# Mutating a minibinder against a bacterial anti-sigma factor antagonist

The target was a bacterial anti-sigma factor antagonist.

Target sequence: MQTLLIRPRKTQLETTAILQPQGSLTNNSVTWFIHQVNAAVMSEKHFSVVIDMNQVDSIDSAGLMAIVNAMKLAQRANKRFCLCSVPRSVSMILELTQLDGVLEIFESISELDSIFEIAA

Starting binder: SKKEKEEELAKKAQEKLKEFLEKLQKEGVKDKKELREKVLKFIEENGWIDLLLEAVSNQKVNETFEGPGGEIFSFTDLVKAIIIAANYLAENN

Computed backbone of the complex, before any changes:
């Protein structure tokens, strides 16, 4: 039995897929994001998926659906799914939908080690 | 027709939200925290949060839903209304 968690910071980063969509997550631009997320969630190389939203300008219903579907896909695959660096416009949408209560969100990618640390 | 009914449903929540926002503007609500709280309360009182969370949980996002006043909403219409509200709050915050 391997105890992968004994070296959590390096191992968690190597087993984490980090996706950084750019621009708009809208009906015209979300297809690439969907394909990348599905590939990352279904890959046996990753146990967690992080979406770094630092360069996302806007989101519409298609973008929100893509995030929700990615979360549900990761849940079915027993993988952790997180957002970070969520811009204020998107954060407001998550608050109004209360999806910020079911999505794991942290401030920046630099917090990855502390976020993925095993809590007692 | 089914297509015409679905198009009407796709606008219902957006129209209801826009009417509410116009009411807030006429009332002269200027405090940013108060404005946010009123918009959140409106969304919660219309049952939209429960409908959205149920659709997400059950993977029935292409379904229609009945609100507490008997209104019929689509998931897409609810999300579009939420985005309108978020943009409104961001512009006034």
């Amino acid at each position: 039995m391997q105890t992968l968690l004994i070296r959590p910071r390096k191992t968690q980063l190597e087993t984490t897929a980090i996706l950084q969509p750019q621009g708009s997550l809208t009906n015209n631009s979300v297809t690439w994001f969907i394909h990348q997320v599905n590939a990352a969630v279904m890959s046996e190389k990753h146990f967690s998926v992080v979406i770094d939203m630092n360069q996302v300008d806007s989101i519409d219903s298609a973008g929100l659906m893509a995030i929700v579907n990615a979360m549900k896909l990761a849940q079915r695959a027993n993988k952790r799914f997180c957002l970070c660096s969520v811009p204020r416009s998107v954060s407001m949408i998550l608050e109004l939908t209360q999806l910020d209560g079911v999505l794991e969100i942290f401030e920046s990618i630099s917090e990855l080690d502390s976020i993925f640390e095993i809590a007692a | 027709s089914k297509k015409e009914k679905e198009e009407e449903l796709a606008k219902k929540a957006q129209e209801k939200l826009k009417e509410f926002l116009e009411k807030l503007q006429k009332e002269g609500v200027k405090d940013k925290k108060e404005l946010r709280e009123k918009v959140l309360k409106f969304i919660e009182e219309n049952g939209w949060i429960d409908l959205l969370l149920e659709a997400v949980s059950n993977q029935k996002v292409n379904e229609t839903f009945e609100g507490p006043g008997g209104e019929i909403f689509s998931f897409t219409d609810l999300v579009k209304a939420i985005i309108i509200a978020a943009n409104y709050l961001a512009e006034n915050n």

All structures and mutation effects described here came from computation, not from experiment.

## Step 1: Ile72Lys

The binder's Ile72, on a strand, had no lasting contact with the target. Lysine there was predicted to be harmless but no improvement, and the starting design remained the running best. The variant could not be placed reliably on the target, so its contacts were unknown.

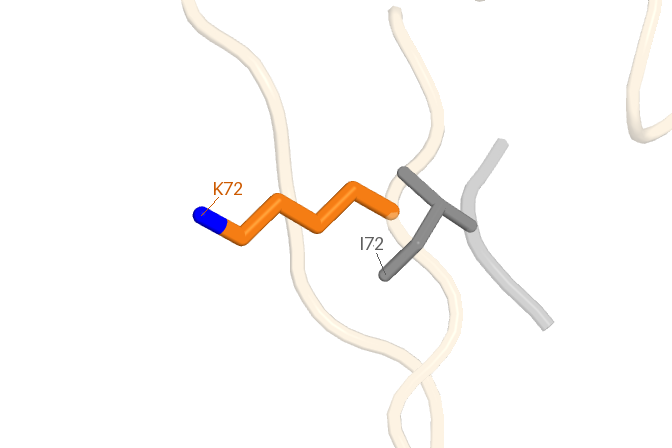
Ile72Lys, with the old side chain gray and the new one orange; target residues, blue in these close-ups, are too distant to appear. Dashes in these pictures mark polar contacts in a single prediction; only those that persist from model to model count as bonds in the text.

## Step 2: Leu53Ala/Lys80Ile

Binder Leu53 grazed the target's Thr97 and Leu99, while Lys80 had no steady partner. Predicted affinity fell, and the pair was dropped. The binding geometry was uncertain, and either a hollow left by alanine or the loss of a charged side chain could have been responsible.

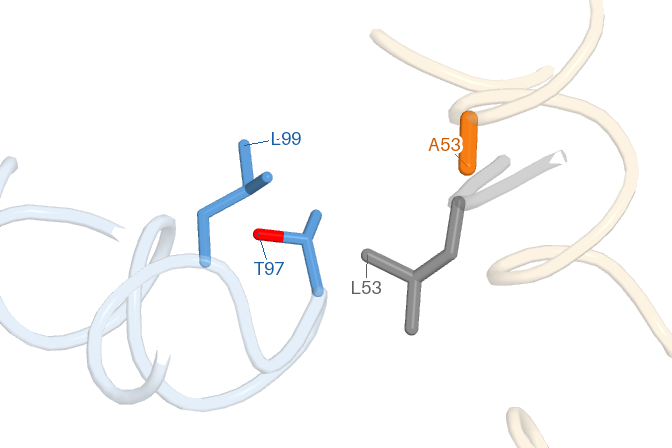
Leu53Ala beside target Thr97 and Leu99.

## Step 3: Ile43Gln

Ile43, in the binder's second helix, rested against target Leu96. Glutamine was predicted to be harmful and was not kept. No dependable complex emerged, but a polar amide is probably a poor neighbor for leucine.

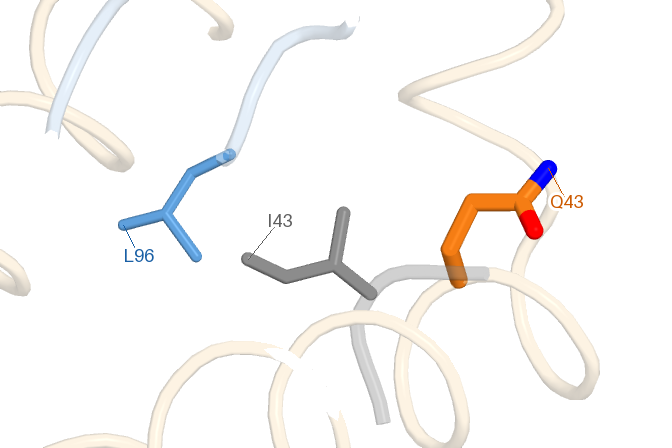
Ile43Gln beside target Leu96.

## Step 4: Lys80Tyr/Ala86Gln/Leu89His

In the binder's fourth helix, Lys80 had no regular target contact, Ala86 met target Met92 and Ile93, and Leu89 met Met92 and Leu96. The combination lowered predicted affinity and was discarded. Its placement was unclear; polar groups against this greasy patch were a plausible cause, though no mutation was tested alone.

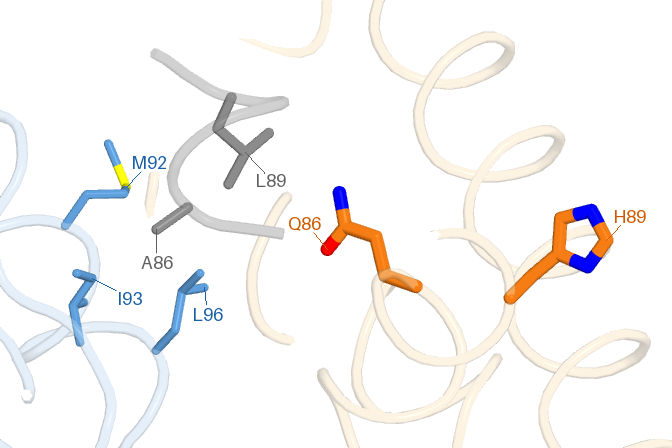
Ala86Gln/Leu89His, overlaid on the earlier pose, with target Met92, Ile93 and Leu96.

## Step 5: Arg36Tyr

Binder Arg36, in the second helix, formed a salt bridge with target Glu95. Predicted affinity rose with tyrosine, and this variant became the running best. Tyr36 hydrogen-bonded to Glu95 and also leaned on Leu96. It probably suited this border between charged and nonpolar surface because it offered both a polar group and a ring for packing.

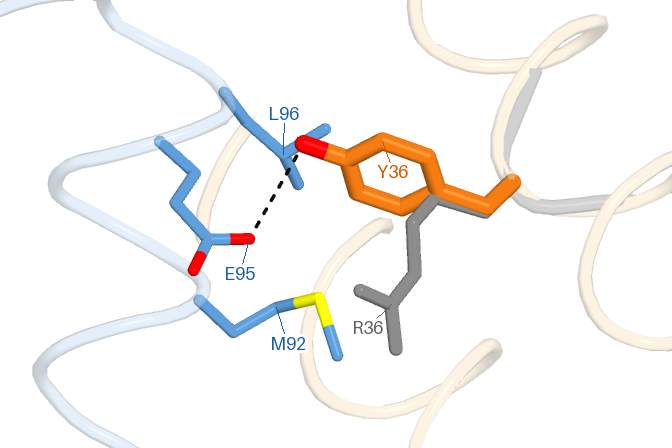
Arg36Tyr with target Met92, Glu95 and Leu96.

## Step 6: Glu44Gly

Further along that helix, binder Glu44 hydrogen-bonded to target Gln98. Glycine was predicted to be very harmful and was rejected. The complex could not be modelled with confidence. Glycine has no side chain to make that bond and also tends to destabilize helices, so the cost may have been structural.

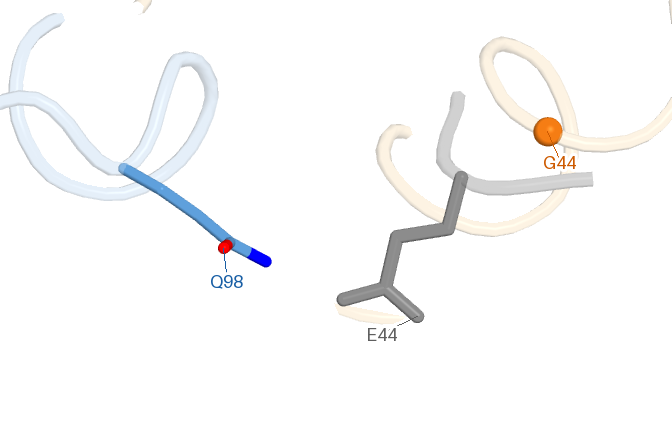
Glu44Gly, overlaid on the earlier pose, with target Gln98.

## Step 7: Leu40Ile

Binder Leu40, also in the second helix, lay against target Leu96. Although isoleucine is merely its isomer, predicted affinity fell sharply, and leucine stayed. There was no reliable structure to inspect, but branching nearer the backbone may have spoiled a close fit.

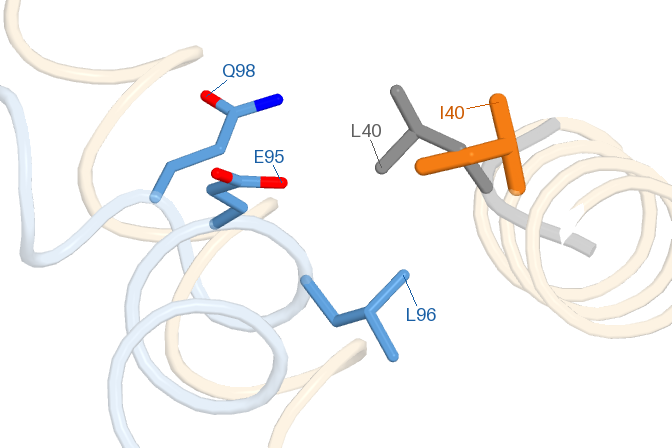
Leu40Ile, overlaid on the earlier pose, with target Glu95, Leu96 and Gln98.

## Step 8: Leu40Glu

The same binder leucine, still against target Leu96, was changed to glutamate. This too was predicted to be very harmful and was set aside. The pose was uncertain, but a negative charge beside Leu96 and near target Glu95 was likely unfavorable. Together, the two substitutions suggested that both shape and hydrophobicity mattered here.

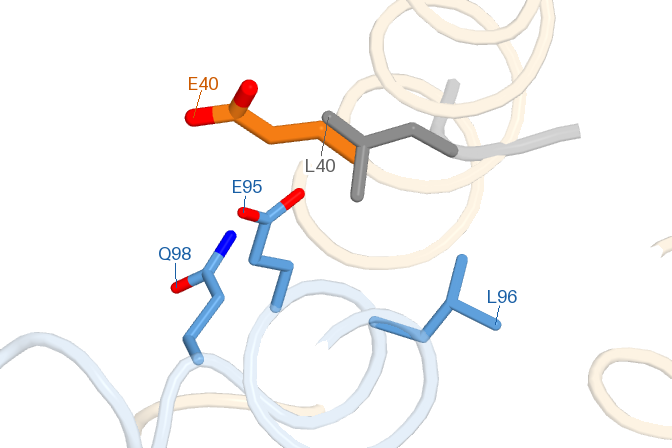
Leu40Glu with target Glu95, Leu96 and Gln98.

## Step 9: Ile43Leu/Glu44Lys

Binder Ile43 contacted target Leu96, and Glu44 held its hydrogen bond to Gln98. Predicted affinity was essentially unchanged, so the running best stood. Leu43 still covered Leu96, whereas Lys44 only brushed Gln98. Elsewhere, binder Tyr36 gained packing against Glu95, and Leu52 and Val56 against Leu99.

Position 43 apparently accepted another aliphatic residue. The Gln98 bond seemed dispensable in this setting, which pointed to helix disruption as the trouble with glycine, although the added packing might have masked a loss.

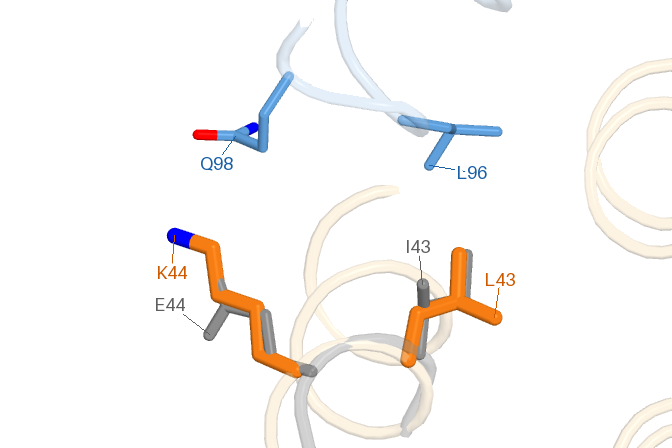
Ile43Leu/Glu44Lys with target Leu96 and Gln98.

## Step 10: Gln59Gly/Val61Phe/Ile84Val

In a binder loop, Gln59 lay against target Lys72 and Val61 made slight contact with Met65. Ile84, in the fourth helix, had no steady target contact. Predicted affinity rose greatly, and all three mutations entered the running best.

Phe61 spread across target Met65, Val68 and Asn69, Gly59 only skimmed Lys72, and Val84 stayed out of contact. Binder Phe75 also picked up Leu99. The likeliest explanation was that the ring covered surface valine could not reach, perhaps aided by glycine's flexibility, but the contributions were not separated.

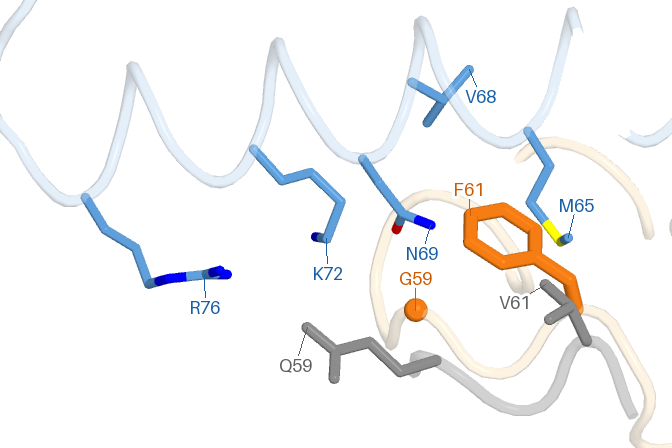
Val61Phe/Gln59Gly with target Met65, Val68, Asn69, Lys72 and Arg76.

## Step 11: Leu40Phe/Val56Gln

Binder Leu40 sat on target Leu96. Val56, in the third helix, touched target Val68 and made a backbone hydrogen bond to Lys72. The pair was predicted to be very harmful and went no further. No trustworthy pose was found. Phenylalanine may have been another misfit at position 40, or glutamine too polar for Val68.

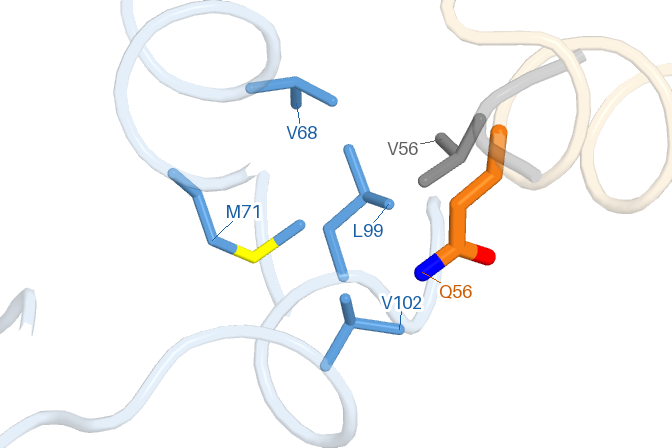
Val56Gln, overlaid on the earlier pose, with target Val68, Met71, Leu99 and Val102.

## Step 12: Phe61Val/Ile82Tyr/Ala86Phe

Binder Phe61 covered target Met65, Val68 and Asn69, while Ile82 met Leu96 and Thr97, and Ala86 met Met92. A steep fall in predicted affinity ruled the variant out. Its binding mode was unresolved, but it plausibly gave up coverage at the loop while forcing large rings into an already packed region.

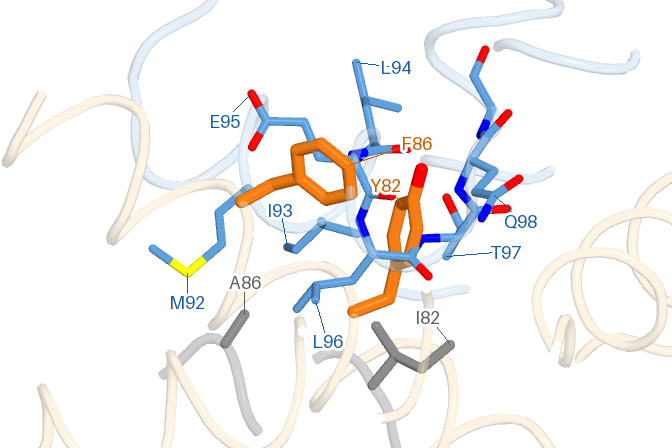
Ile82Tyr/Ala86Phe, overlaid on the earlier pose, with the target stretch from Met92 to Leu99.

## Step 13: Val39Thr

Val39, in the binder's second helix, made only glancing contact with target Leu96. Threonine was predicted to be harmful, so valine was retained. Thr39 kept the same light touch, and the contacts did not explain the loss. A hydroxyl may have been unwelcome in nonpolar surroundings.

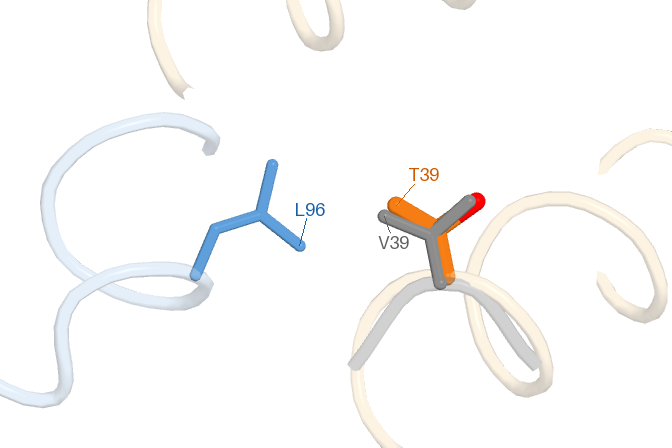
Val39Thr beside target Leu96.

## Step 14: Leu52Phe/Ser57Arg/Phe61Ser

In the binder's third helix, Leu52 rested on target Thr97, and Ser57 made a backbone hydrogen bond to Lys72. Phe61 lay over Met65, Val68 and Asn69. Predicted affinity dropped heavily, and none of the mutations was kept. With no clear pose, the suspects included lost ring packing, crowding at Thr97 and a positive charge near Lys72.

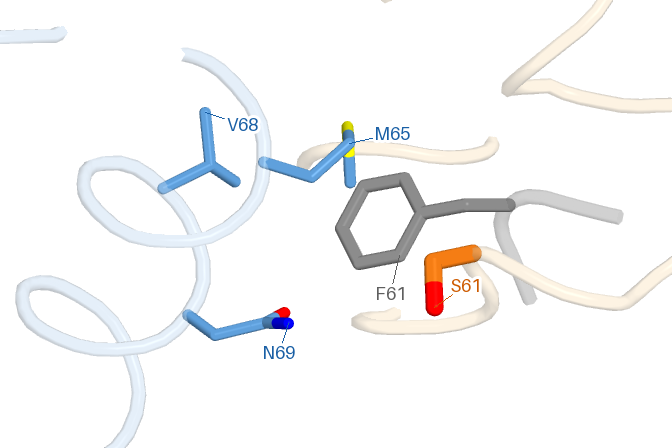
Phe61Ser with target Met65, Val68 and Asn69.

## Step 15: Tyr36Lys/Gly59Glu/Phe61Lys

Binder Tyr36 now packed against target Met92 and Leu96 while hydrogen-bonding to Glu95. Gly59 grazed Lys72, and Phe61 covered Met65, Val68 and Asn69. The set was predicted to be very harmful and was abandoned.

Lys36 formed a salt bridge with Glu95 and packed against it and Met92, but lost Leu96. Glu59 lay along Lys72 and paired with target Arg76. Lys61 only brushed Met65 and Asn69, and binder Phe75 lost Leu99. The new salt bridges apparently could not repay the lost hydrophobic packing, perhaps because water competes well for exposed charges.

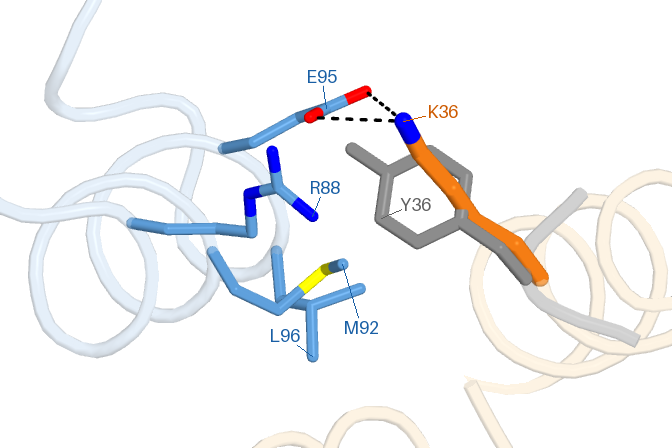
Tyr36Lys with target Arg88, Met92, Glu95 and Leu96.

## Step 16: Leu17Ile

Leu17, in the binder's first helix, had no persistent contact with the target. Isoleucine was predicted to be helpful and joined the running best. Ile17 did not engage the target either, and binder Tyr36 lost its packing on Met92. The contacts offered no explanation for the gain, which might have reflected packing within the binder.

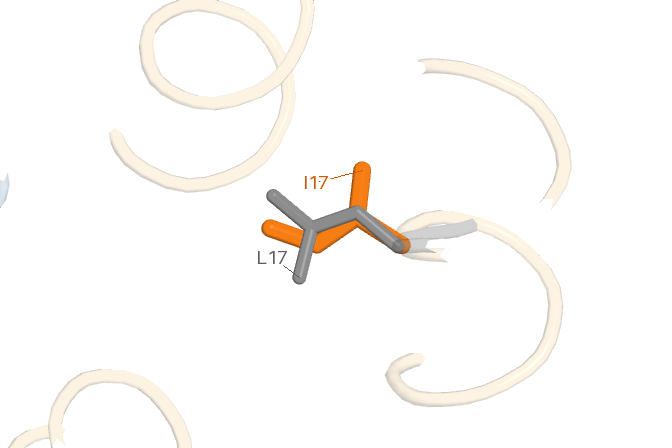
Leu17Ile, with no target residue near enough to show.

## Step 17: Val79His/Ile82Met

In the binder's fourth helix, Val79 met target Ser61 and Leu64, and Ile82 met Leu96 and Thr97. Predicted affinity fell a long way, and the running best was unchanged. The variant had no convincing placement. Histidine may have been too bulky and polar, or methionine a poorer fit than compact isoleucine.

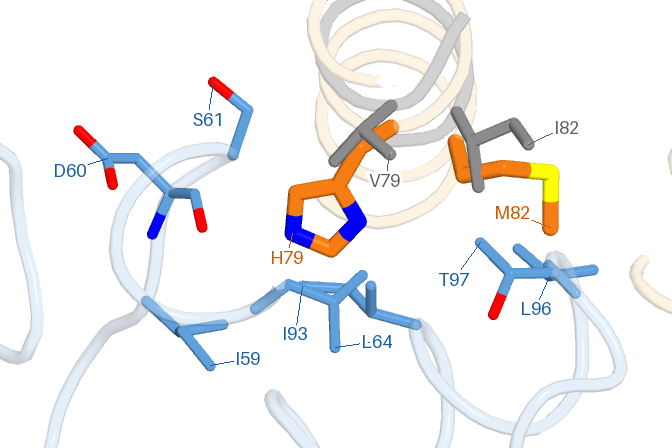
Ile82Met/Val79His, overlaid on the earlier pose, with target residues including Ser61, Leu64, Leu96 and Thr97.

## Step 18: Gly59Thr/Phe61Asn/Lys80Arg

Binder Gly59 and Lys80 lightly touched target Lys72 and Ser61, respectively, while Phe61 covered Met65, Val68 and Asn69. These mutations were predicted to be very harmful together and were not carried forward. The pose was again doubtful. Removing the ring was the leading suspect, since every variant that replaced Phe61 fared much worse, though each carried other mutations.

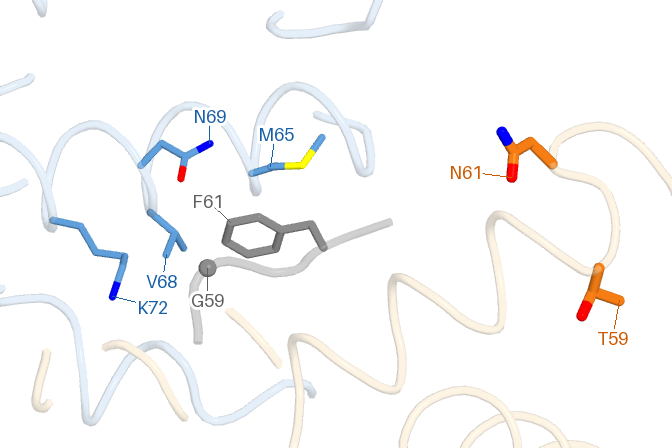
Phe61Asn/Gly59Thr, overlaid on the earlier pose, with target Met65, Val68, Asn69 and Lys72.

## Step 19: Thr64Tyr/Ile72Lys

Neither the binder's loop residue Thr64 nor its strand residue Ile72 touched the target consistently. Predicted affinity rose, and the pair was adopted. Neither new side chain made a steady target contact, leaving the gain unexplained. Ile72Lys alone had been neutral in step 1, which hinted at a role for Tyr64, but that was on a different background.

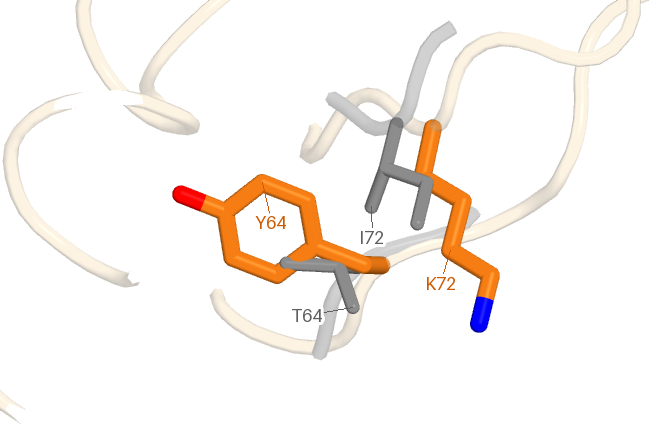
Thr64Tyr/Ile72Lys, with no target residue near enough to show.

## What the predictions favored

The best design overall came from step 19 and carried Leu17Ile/Arg36Tyr/Gln59Gly/Val61Phe/Thr64Tyr/Ile72Lys/Ile84Val. Its interface was modelled with confidence, and its predicted affinity was far above that of the starting binder.

Final binder: SKKEKEEELAKKAQEKIKEFLEKLQKEGVKDKKELYEKVLKFIEENGWIDLLLEAVSNGKFNEYFEGPGGEKFSFTDLVKAIIVAANYLAENN

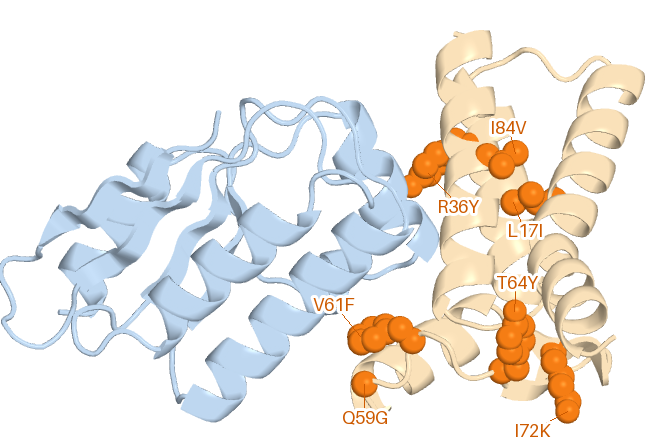
The final complex, with the target pale blue, the binder pale orange and the side chains that differ from the start as orange spheres.

The predictions favored close-fitting hydrophobic cover for the target's Met92, Ile93, Leu96 and Thr97. The binder supplied leucine at 40, isoleucine or leucine at 43, and Ile49, Leu52, Ile82, Ile83, Ala86 and Leu89. At the edge of this patch, tyrosine at 36 was preferred to arginine, probably because it served both Glu95 and Leu96.

On the target helix running from Ser61 to Lys72, the favored designs placed Phe61 over Met65, Val68 and Asn69, supported by binder Val56, Phe75 and Val79. The backbones of binder Val56 and Ser57 hydrogen-bonded to target Lys72.

The predictions argued against glycine at helical position 44, reshaping Leu40, polar residues at 39 or 43, and trading aromatic packing for salt bridges. Bulkier or more polar residues on the contact face of the fourth helix also fared poorly, though they were only tested in combinations.